# Recognition of Peptidase E by a nanobody

A surface that mixes charged and nonpolar side chains poses a chemical problem: a binder must cover the greasy groups without stripping water from charges it cannot pair. This site on Peptidase E from Bacteroidota, built from strands, loops and a helical segment, presented such a mixture to a nanobody.

Target sequence: MKHLKYFTLLIVIPLLAFSVHKYYISLCEIEYVEEQKSIQITLGMFIDDLEVTLNKSNDTILNLATTDEVKNIDKYYKSYLNKHFKIIVNNKLQIYNYIGKEYDGDLVRFYLEITNIKSINSIEVINNCLFETFEDQENIIKIKANNINKTFYLNRKNDKGLLKF

Starting nanobody: QVQLVESGGGLVQAGGSLRLSCAASGFTSSLKNAAWFRRAPGKEREFVAAILFEGDATFYTDSVKGRFTISRDHAKNTVSLQMNSLRPEDTAVYYCAASTRYRLIEESYQYWGQGTRVTVSA

Modelled complex:
């Protein structure tokens, strides 16, 4: 009887400990630089969230942002972004250049660029990064173009943001 | 070190508004975000809202979306929480927190204020 009582108490304790919520977010900043005729993109994700996603989808251990990180990590990043992050400018799907990445504390930033954009009449961003792994993921897209600033909050129910000028 | 001081708490009737303020002092240039947490009587502390200083992106727990607004004043190193359409269940001690990390989880916050009491009467 006393051992069963303690067993019941142990079950209750773990449930109370899960009252703290972890928030799943990414931040993307997109700027059209007219004098360079380029769209410059910074996409930030949490390293541990991205590692869970990439390890699971590739059935491997990548060891992000550590001394044991796989040497070809940029190939995994490029493949992932190409599938989950898309930019449409003036109704034309764009191929962006992967400039590189930066690890900054608990965050990884990806630097992407689209060149030879003479003008922007519309821009649509599709970002479903991490949605397959985290139901509560929210992808924030901030767009600065043509003296307009616009923010989209994307989730599993709506992975697109469209801005027309 | 960073020091955080909350103000603006008090007693308000349901449906009313309050504005909480959090003043930061000390070495604040390394901070990446600030947040508000609250602890209701007999409950665990819970996340309310956060603002990432890069891009001023804002986040809210579901129960306060559309009613509460977090903002910051870059010149005064202050973060504010405008609380509108207050309900009795919003009654809590509200804590300001700040972090040198980007992650929005309670364990990530290194700096905490003393708390300011908000009481919402029926």
């Amino acid at each position: 009887m006393k051992h069963l009582k303690y067993f019941t108490l142990l079950i209750v304790i773990p449930l109370l400990a899960f009252s703290v919520h972890k928030y799943y977010i990414s931040l993307c900043e997109i700027e059209y630089v007219e004098e360079q005729k380029s769209i410059q993109i910074t996409l930030g994700m949490f390293i541990d969230d991205l590692e869970v996603t990439l390890n699971k989808s590739n059935d491997t251990i990548l060891n992000l942002a550590t001394t044991d990180e796989v040497k070809n990590i940029d190939k995994y990043y490029k493949s992932y972004l190409n599938k989950h992050f898309k930019i449409i400018v003036n109704n034309k799907l764009q191929i962006y250049n992967y400039i590189g990445k930066e690890y900054d504390g608990d965050l990884v930033r990806f630097y992407l660029e689209i060149t030879n954009i003479k003008s922007i009449n519309s821009i649509e961003v599709i970002n479903n990064c991490l949605f397959e792994t985290f139901e509560d993921q929210e992808n924030i897209i901030k767009i600065k173009a043509n003296n307009i600033n616009k923010t989209f909050y994307l989730n599993r129910k709506n992975d697109k943001g469209l801005l027309k000028f | 070190q960073v020091q955080l001081v909350e103000s603006g708490g008090g007693l308000v009737q349901a449906g009313g508004s309050l504005r909480l303020s959090c003043a930061a002092s000390g070495f604040t240039s390394s901070l990446k975000n600030a947040a508000w947490f609250r602890r209701a009587p007999g409950k665990e502390r819970e996340f309310v809202a956060a603002i990432l200083f890069e891009g001023d992106a804002t986040f809210y727990t579901d129960s306060v979306k559309g009613r509460f607004t977090i903002s910051r004043d870059h010149a005064k190193n202050t973060v504010s929480l405008q609380m509108n359409s207050l309900r009795p269940e919003d009654t809590a001690v509200y804590y300001c927190a700040a972090s040198t990390r980007y992650r929005l989880i309670e364990e990530s916050y290194q700096y905490w204020g003393q708390g300011t009491r908000v009481t919402v009467s029926a």

All structures and outcomes here were computed, and none came from an assay. Each round mutated the incumbent, the best design up to that point, and was judged against it. Residues are numbered sequentially along each chain, without an antibody scheme.

## CDR3 positions 103 and 104

Introduced into the starting design, R103N produced a loss in predicted binding. The binder's Arg103 had formed salt bridges with target Asp48 and Asp49, rested against Lys22 and Phe46, and made backbone-mediated hydrogen bonds with Tyr23 and Asp106. The variant could not be placed reliably, but a short, neutral asparagine presumably lacked the necessary reach and charge.

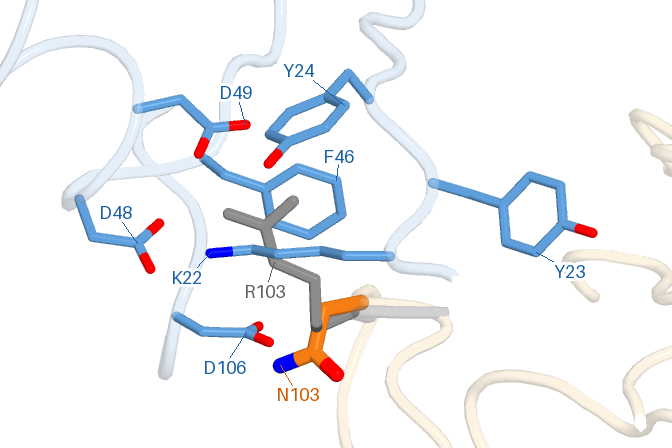
R103N overlaid on the earlier pose, with the old side chain gray, the new one orange, and target residues including Phe46, Asp48 and Asp49 blue. Only one of the repeated predictions is pictured each time, with dashes for its possible hydrogen bonds; the text goes by what most predictions agree on, which may be fewer bonds.

The next round brought G55R/R103L/L104M, which tended to worsen modelled binding. No dependable complex emerged. Leucine could not replace the salt bridges of binder Arg103, although the other mutations may have shared the blame.

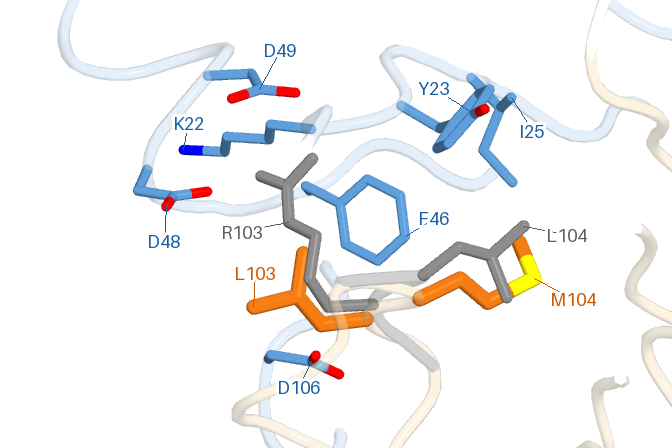
R103L/L104M overlaid on the earlier pose, near target Ile25, Phe46, Asp48 and Asp49.

The L104K mutation compromised predicted affinity. Binder Leu104 had lain against target Ile25. The new geometry was uncertain, but a charge beside that hydrocarbon probably carried a desolvation cost.

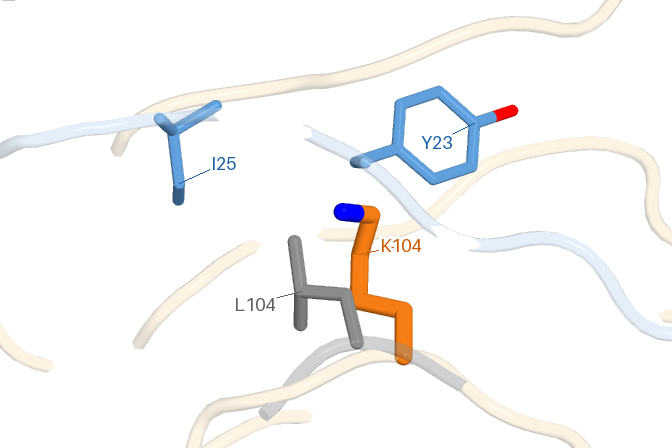
L104K beside target Tyr23 and Ile25.

## CDR2 and the target's strands

In comparison to the incumbent, still the starting design, the binder carrying G55I showed a large gain in computed affinity and replaced it. Binder Gly55 had offered only a backbone hydrogen bond to target Lys142. Isoleucine instead covered target Leu27 and Ile140, while binder Leu52 also reached Leu27 and the binder's Tyr60 gained a backbone hydrogen bond to target Tyr23. Burial of nonpolar surface plausibly drove the gain.

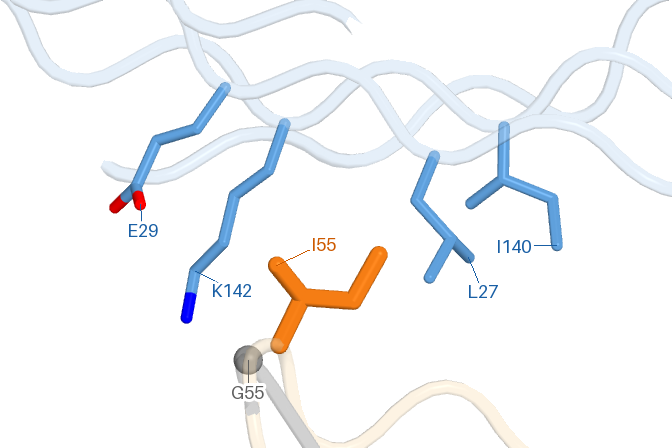
G55I among target Leu27, Glu29, Ile140 and Lys142.

## Around target Asp104

Y102W was likely a setback for predicted binding. Binder Tyr102 had hydrogen-bonded to target Asp104 and Arg109 and, through the backbone, to Asp106. Tryptophan kept the nonpolar contacts with target Phe46 and Leu107 but lost those bonds, suggesting that aromatic bulk was insufficient.

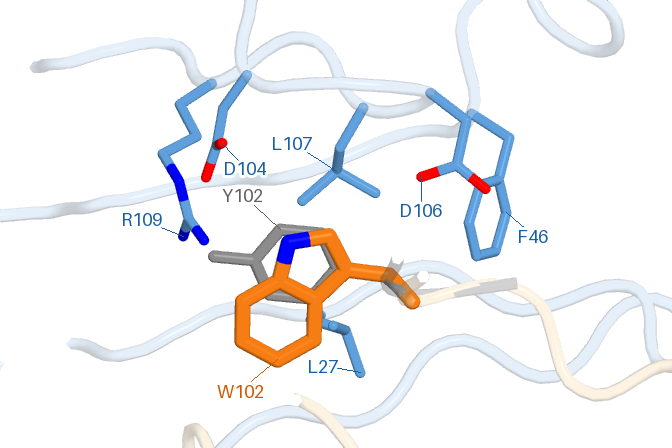
Y102W with target Phe46, Asp104, Leu107 and Arg109.

For the R101K/Y102R/R103K variant, the computed strength of binding shrank sharply. No trustworthy arrangement was found. Although the loop grew more positive near the target's aspartates, it surrendered both the Tyr102 ring and the Arg103 guanidinium, so charge apparently could not substitute for shape.

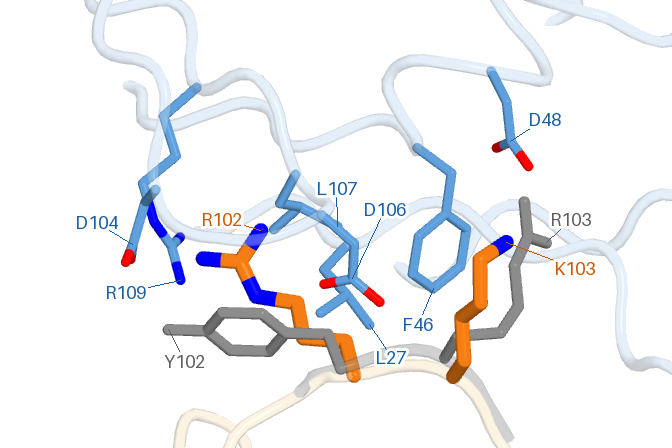
Y102R/R103K overlaid on the earlier pose, near target Phe46, Asp48, Asp104 and Arg109.

Introduced into the incumbent, Y102F produced a loss in predicted binding. Phenylalanine retained contact with target Phe46 and Leu107 and the backbone bond to Asp106, but the hydrogen bonds to Asp104 and Arg109 vanished. This round isolated the tyrosine hydroxyl, a group able to donate to a carboxylate while accepting from a guanidinium.

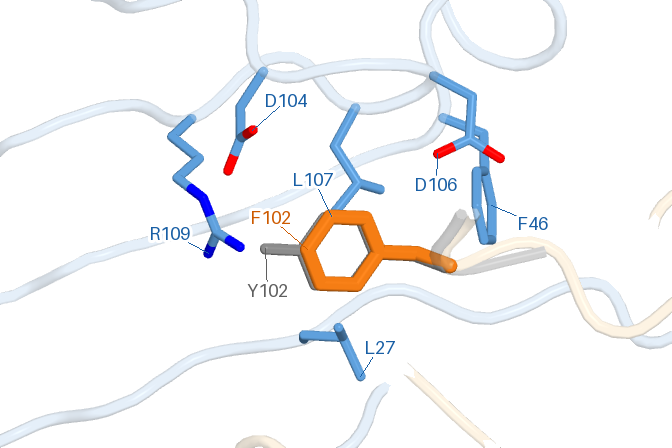
Y102F with target Phe46, Asp104, Leu107 and Arg109.

Then came K32R, which tended to improve modelled binding and was carried forward. In the binder's CDR1, Lys32 had lacked a lasting partner, whereas arginine formed a salt bridge with target Asp104, probably helped by its longer reach. Binder Glu54 also settled against target Leu27 and Leu107, binder Ile55 exchanged target Ile140 for Cys28, and binder Tyr60 lost its backbone bond.

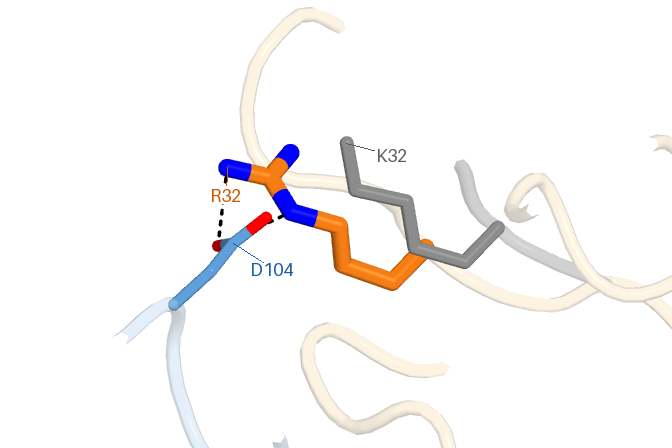
K32R beside target Asp104.

## Across CDR2 and CDR3

The E54Y/E106S/E107M mutations severely compromised predicted affinity. Binder Tyr54 gained hydrogen bonds to the backbone of target Thr42 and Gly44 but forfeited the salt bridge with Arg109. Binder Ser106 bonded to the backbone of target Ser19, which the new methionine merely grazed. The lost ion pair may have outweighed these additions, though no mutation was tested separately.

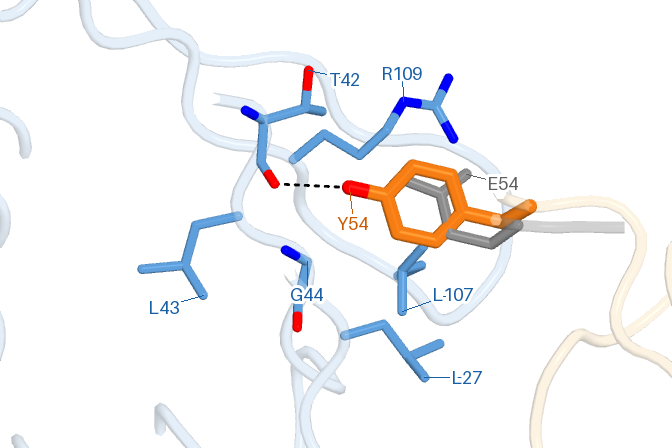
E54Y among target Leu27, Thr42, Gly44 and Arg109.

Compared with the incumbent, the binder carrying L52I/Y102G/I105L showed a large loss of computed affinity, and its placement was unresolved. Binder Leu52 and Ile105 had touched target Leu27 and Lys22, respectively. Their replacements were conservative, leaving removal of the tyrosine side chain as the likeliest, though unproven, cause.

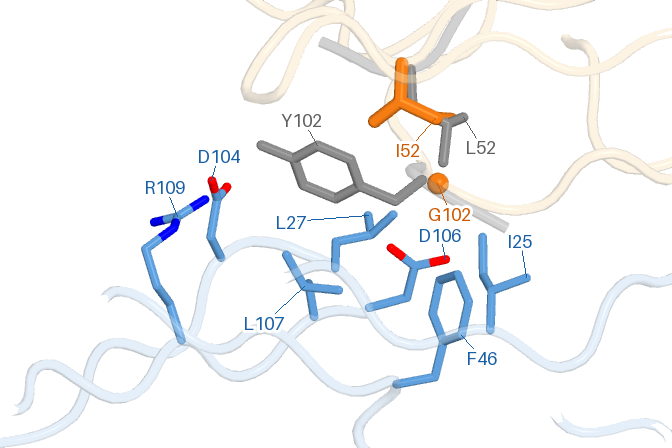
L52I/Y102G overlaid on the earlier pose, near target Leu27, Phe46, Asp104 and Arg109.

F59W was predicted to be a major setback. Binder Phe59 had nestled among target Tyr23, Ile25 and Ile140. Tryptophan gained a hydrogen bond to target Glu138 but left Tyr23. Binder Glu54 also parted from target Leu27 and Leu107, and binder Ile55 shifted from target Cys28 back to Ile140. The larger ring may have displaced CDR2.

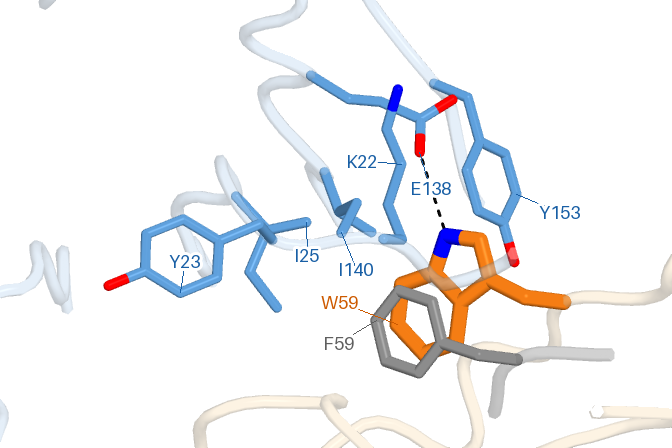
F59W among target Tyr23, Ile25, Glu138 and Ile140.

For Y102W, now tried with K32R in place, the modelled strength of binding shrank greatly. This time tryptophan kept the bonds to target Asp104 and Asp106, and binder Thr58 gained hydrogen bonding to target Tyr153. The bond to target Arg109 was again missing, a plausible weakness common to the tryptophan and phenylalanine variants.

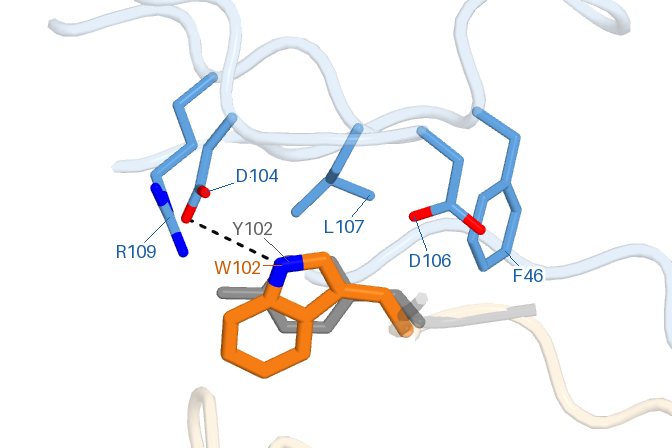
Y102W with target Phe46, Asp104, Asp106 and Arg109.

## CDR3 and the target's loops

Introduced into the incumbent, R101L/L104P/S108N produced a gain in predicted binding, and all three mutations were kept. Binder Leu101 lay against target Gly105 as well as Asp106, which arginine had already touched. Binder Pro104 preserved contact with target Tyr23, and binder Asn108 brushed target Asp106. Broader packing or a stiffer loop might have helped, but credit could not be divided.

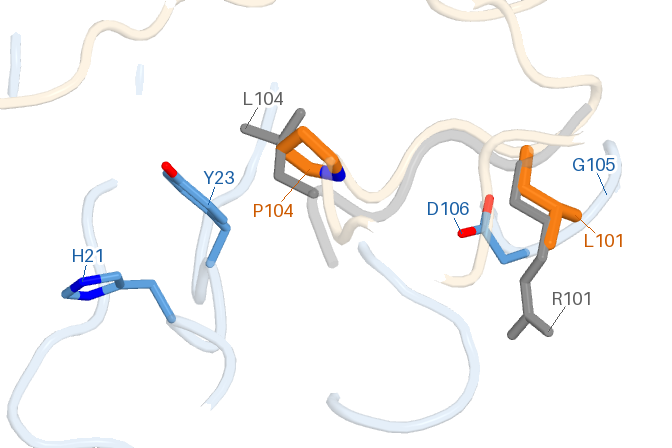
R101L/L104P near target His21, Tyr23, Gly105 and Asp106.

The following round tried N108D, which tended to worsen computed binding. The light contact between binder Asn108 and target Asp106 disappeared, perhaps because the new carboxylate was repelled by the target's.

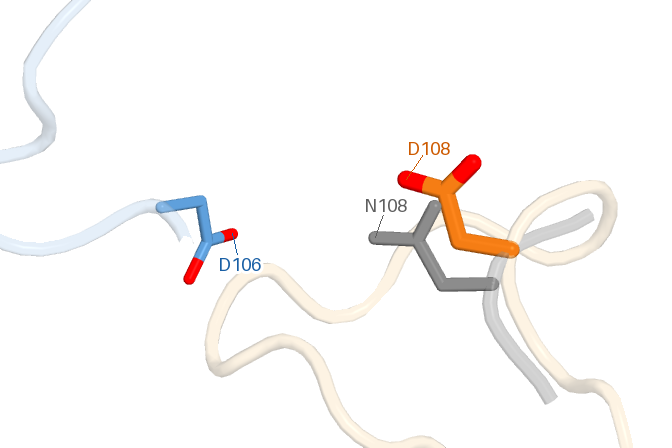
N108D near target Asp106.

The Y102K mutation badly compromised predicted affinity, leaving no well-defined complex. Lysine might in principle have paired with target Asp104, but it offered no ring for target Leu107 and no acceptor for Arg109.

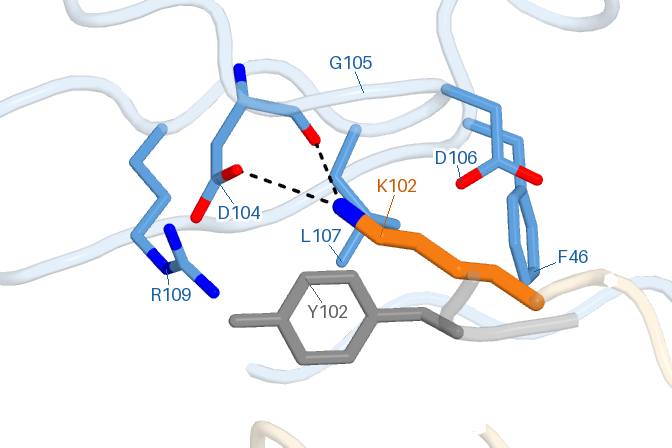
Y102K with target Asp104, Leu107 and Arg109.

Relative to the incumbent, the binder carrying I105V showed essentially no change in expected affinity and was not adopted. Binder Ile105 had leaned on target Val20, whereas valine only skimmed Lys22. The extra carbon seemingly contributed little.

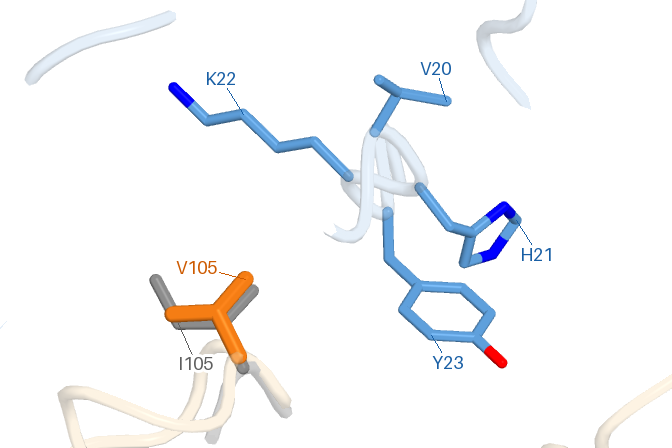
I105V beside target Val20, His21, Lys22 and Tyr23.

Y102H/P104L/N108L was likely a severe setback for computed binding. Without a credible model of the complex, its contacts could not explain the result. Histidine may have been too short to span target Asp104 and Arg109, but binder Pro104 and Asn108 were removed at the same time.

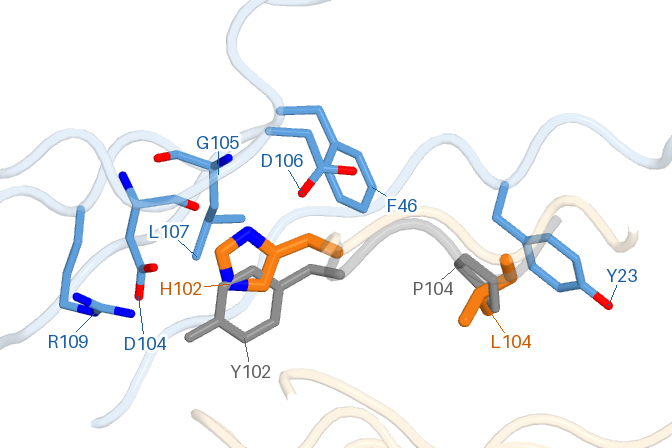
Y102H/P104L overlaid on the earlier pose, near target Tyr23, Asp104 and Arg109.

## The whole interface

The best design carried K32R/G55I/R101L/L104P/S108N. It was predicted to bind far better than the start, through a confidently modelled interface.

Final sequence: QVQLVESGGGLVQAGGSLRLSCAASGFTSSLRNAAWFRRAPGKEREFVAAILFEIDATFYTDSVKGRFTISRDHAKNTVSLQMNSLRPEDTAVYYCAASTLYRPIEENYQYWGQGTRVTVSA

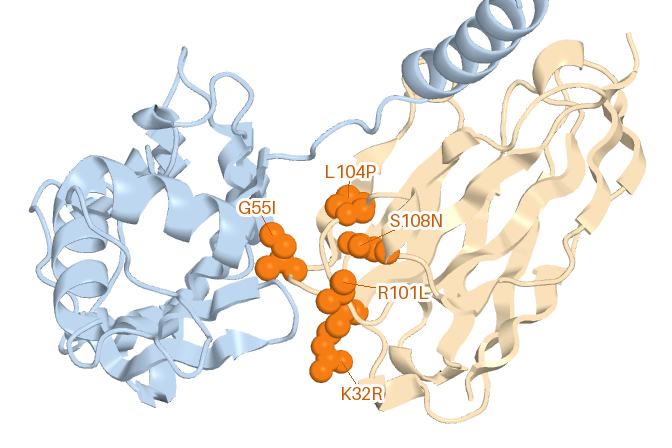
The final complex, with the target pale blue, the binder pale orange and side chains that differ from the start as orange spheres.

The predictions favored a polar core with nonpolar support. Binder position 102 called for tyrosine, with its ring on target Leu107 and its hydroxyl between Asp104 and Arg109. Arginine suited binder position 103, beside target Phe46 and Asp49, and position 32, opposite target Asp104. Glutamate at binder position 54 complemented target Arg109, though that evidence came from a combined mutation.

Over the target's Ile25, Leu27 and Ile140, the models preferred isoleucine to glycine at binder position 55 and phenylalanine to tryptophan at 59. The binder's Leu101, Pro104 and Asn108 were favored as a set, while position 105 tolerated valine. The changes to avoid in the binder were replacement of Tyr102 or Arg103, a larger ring at 59, lysine at 104 and aspartate at 108.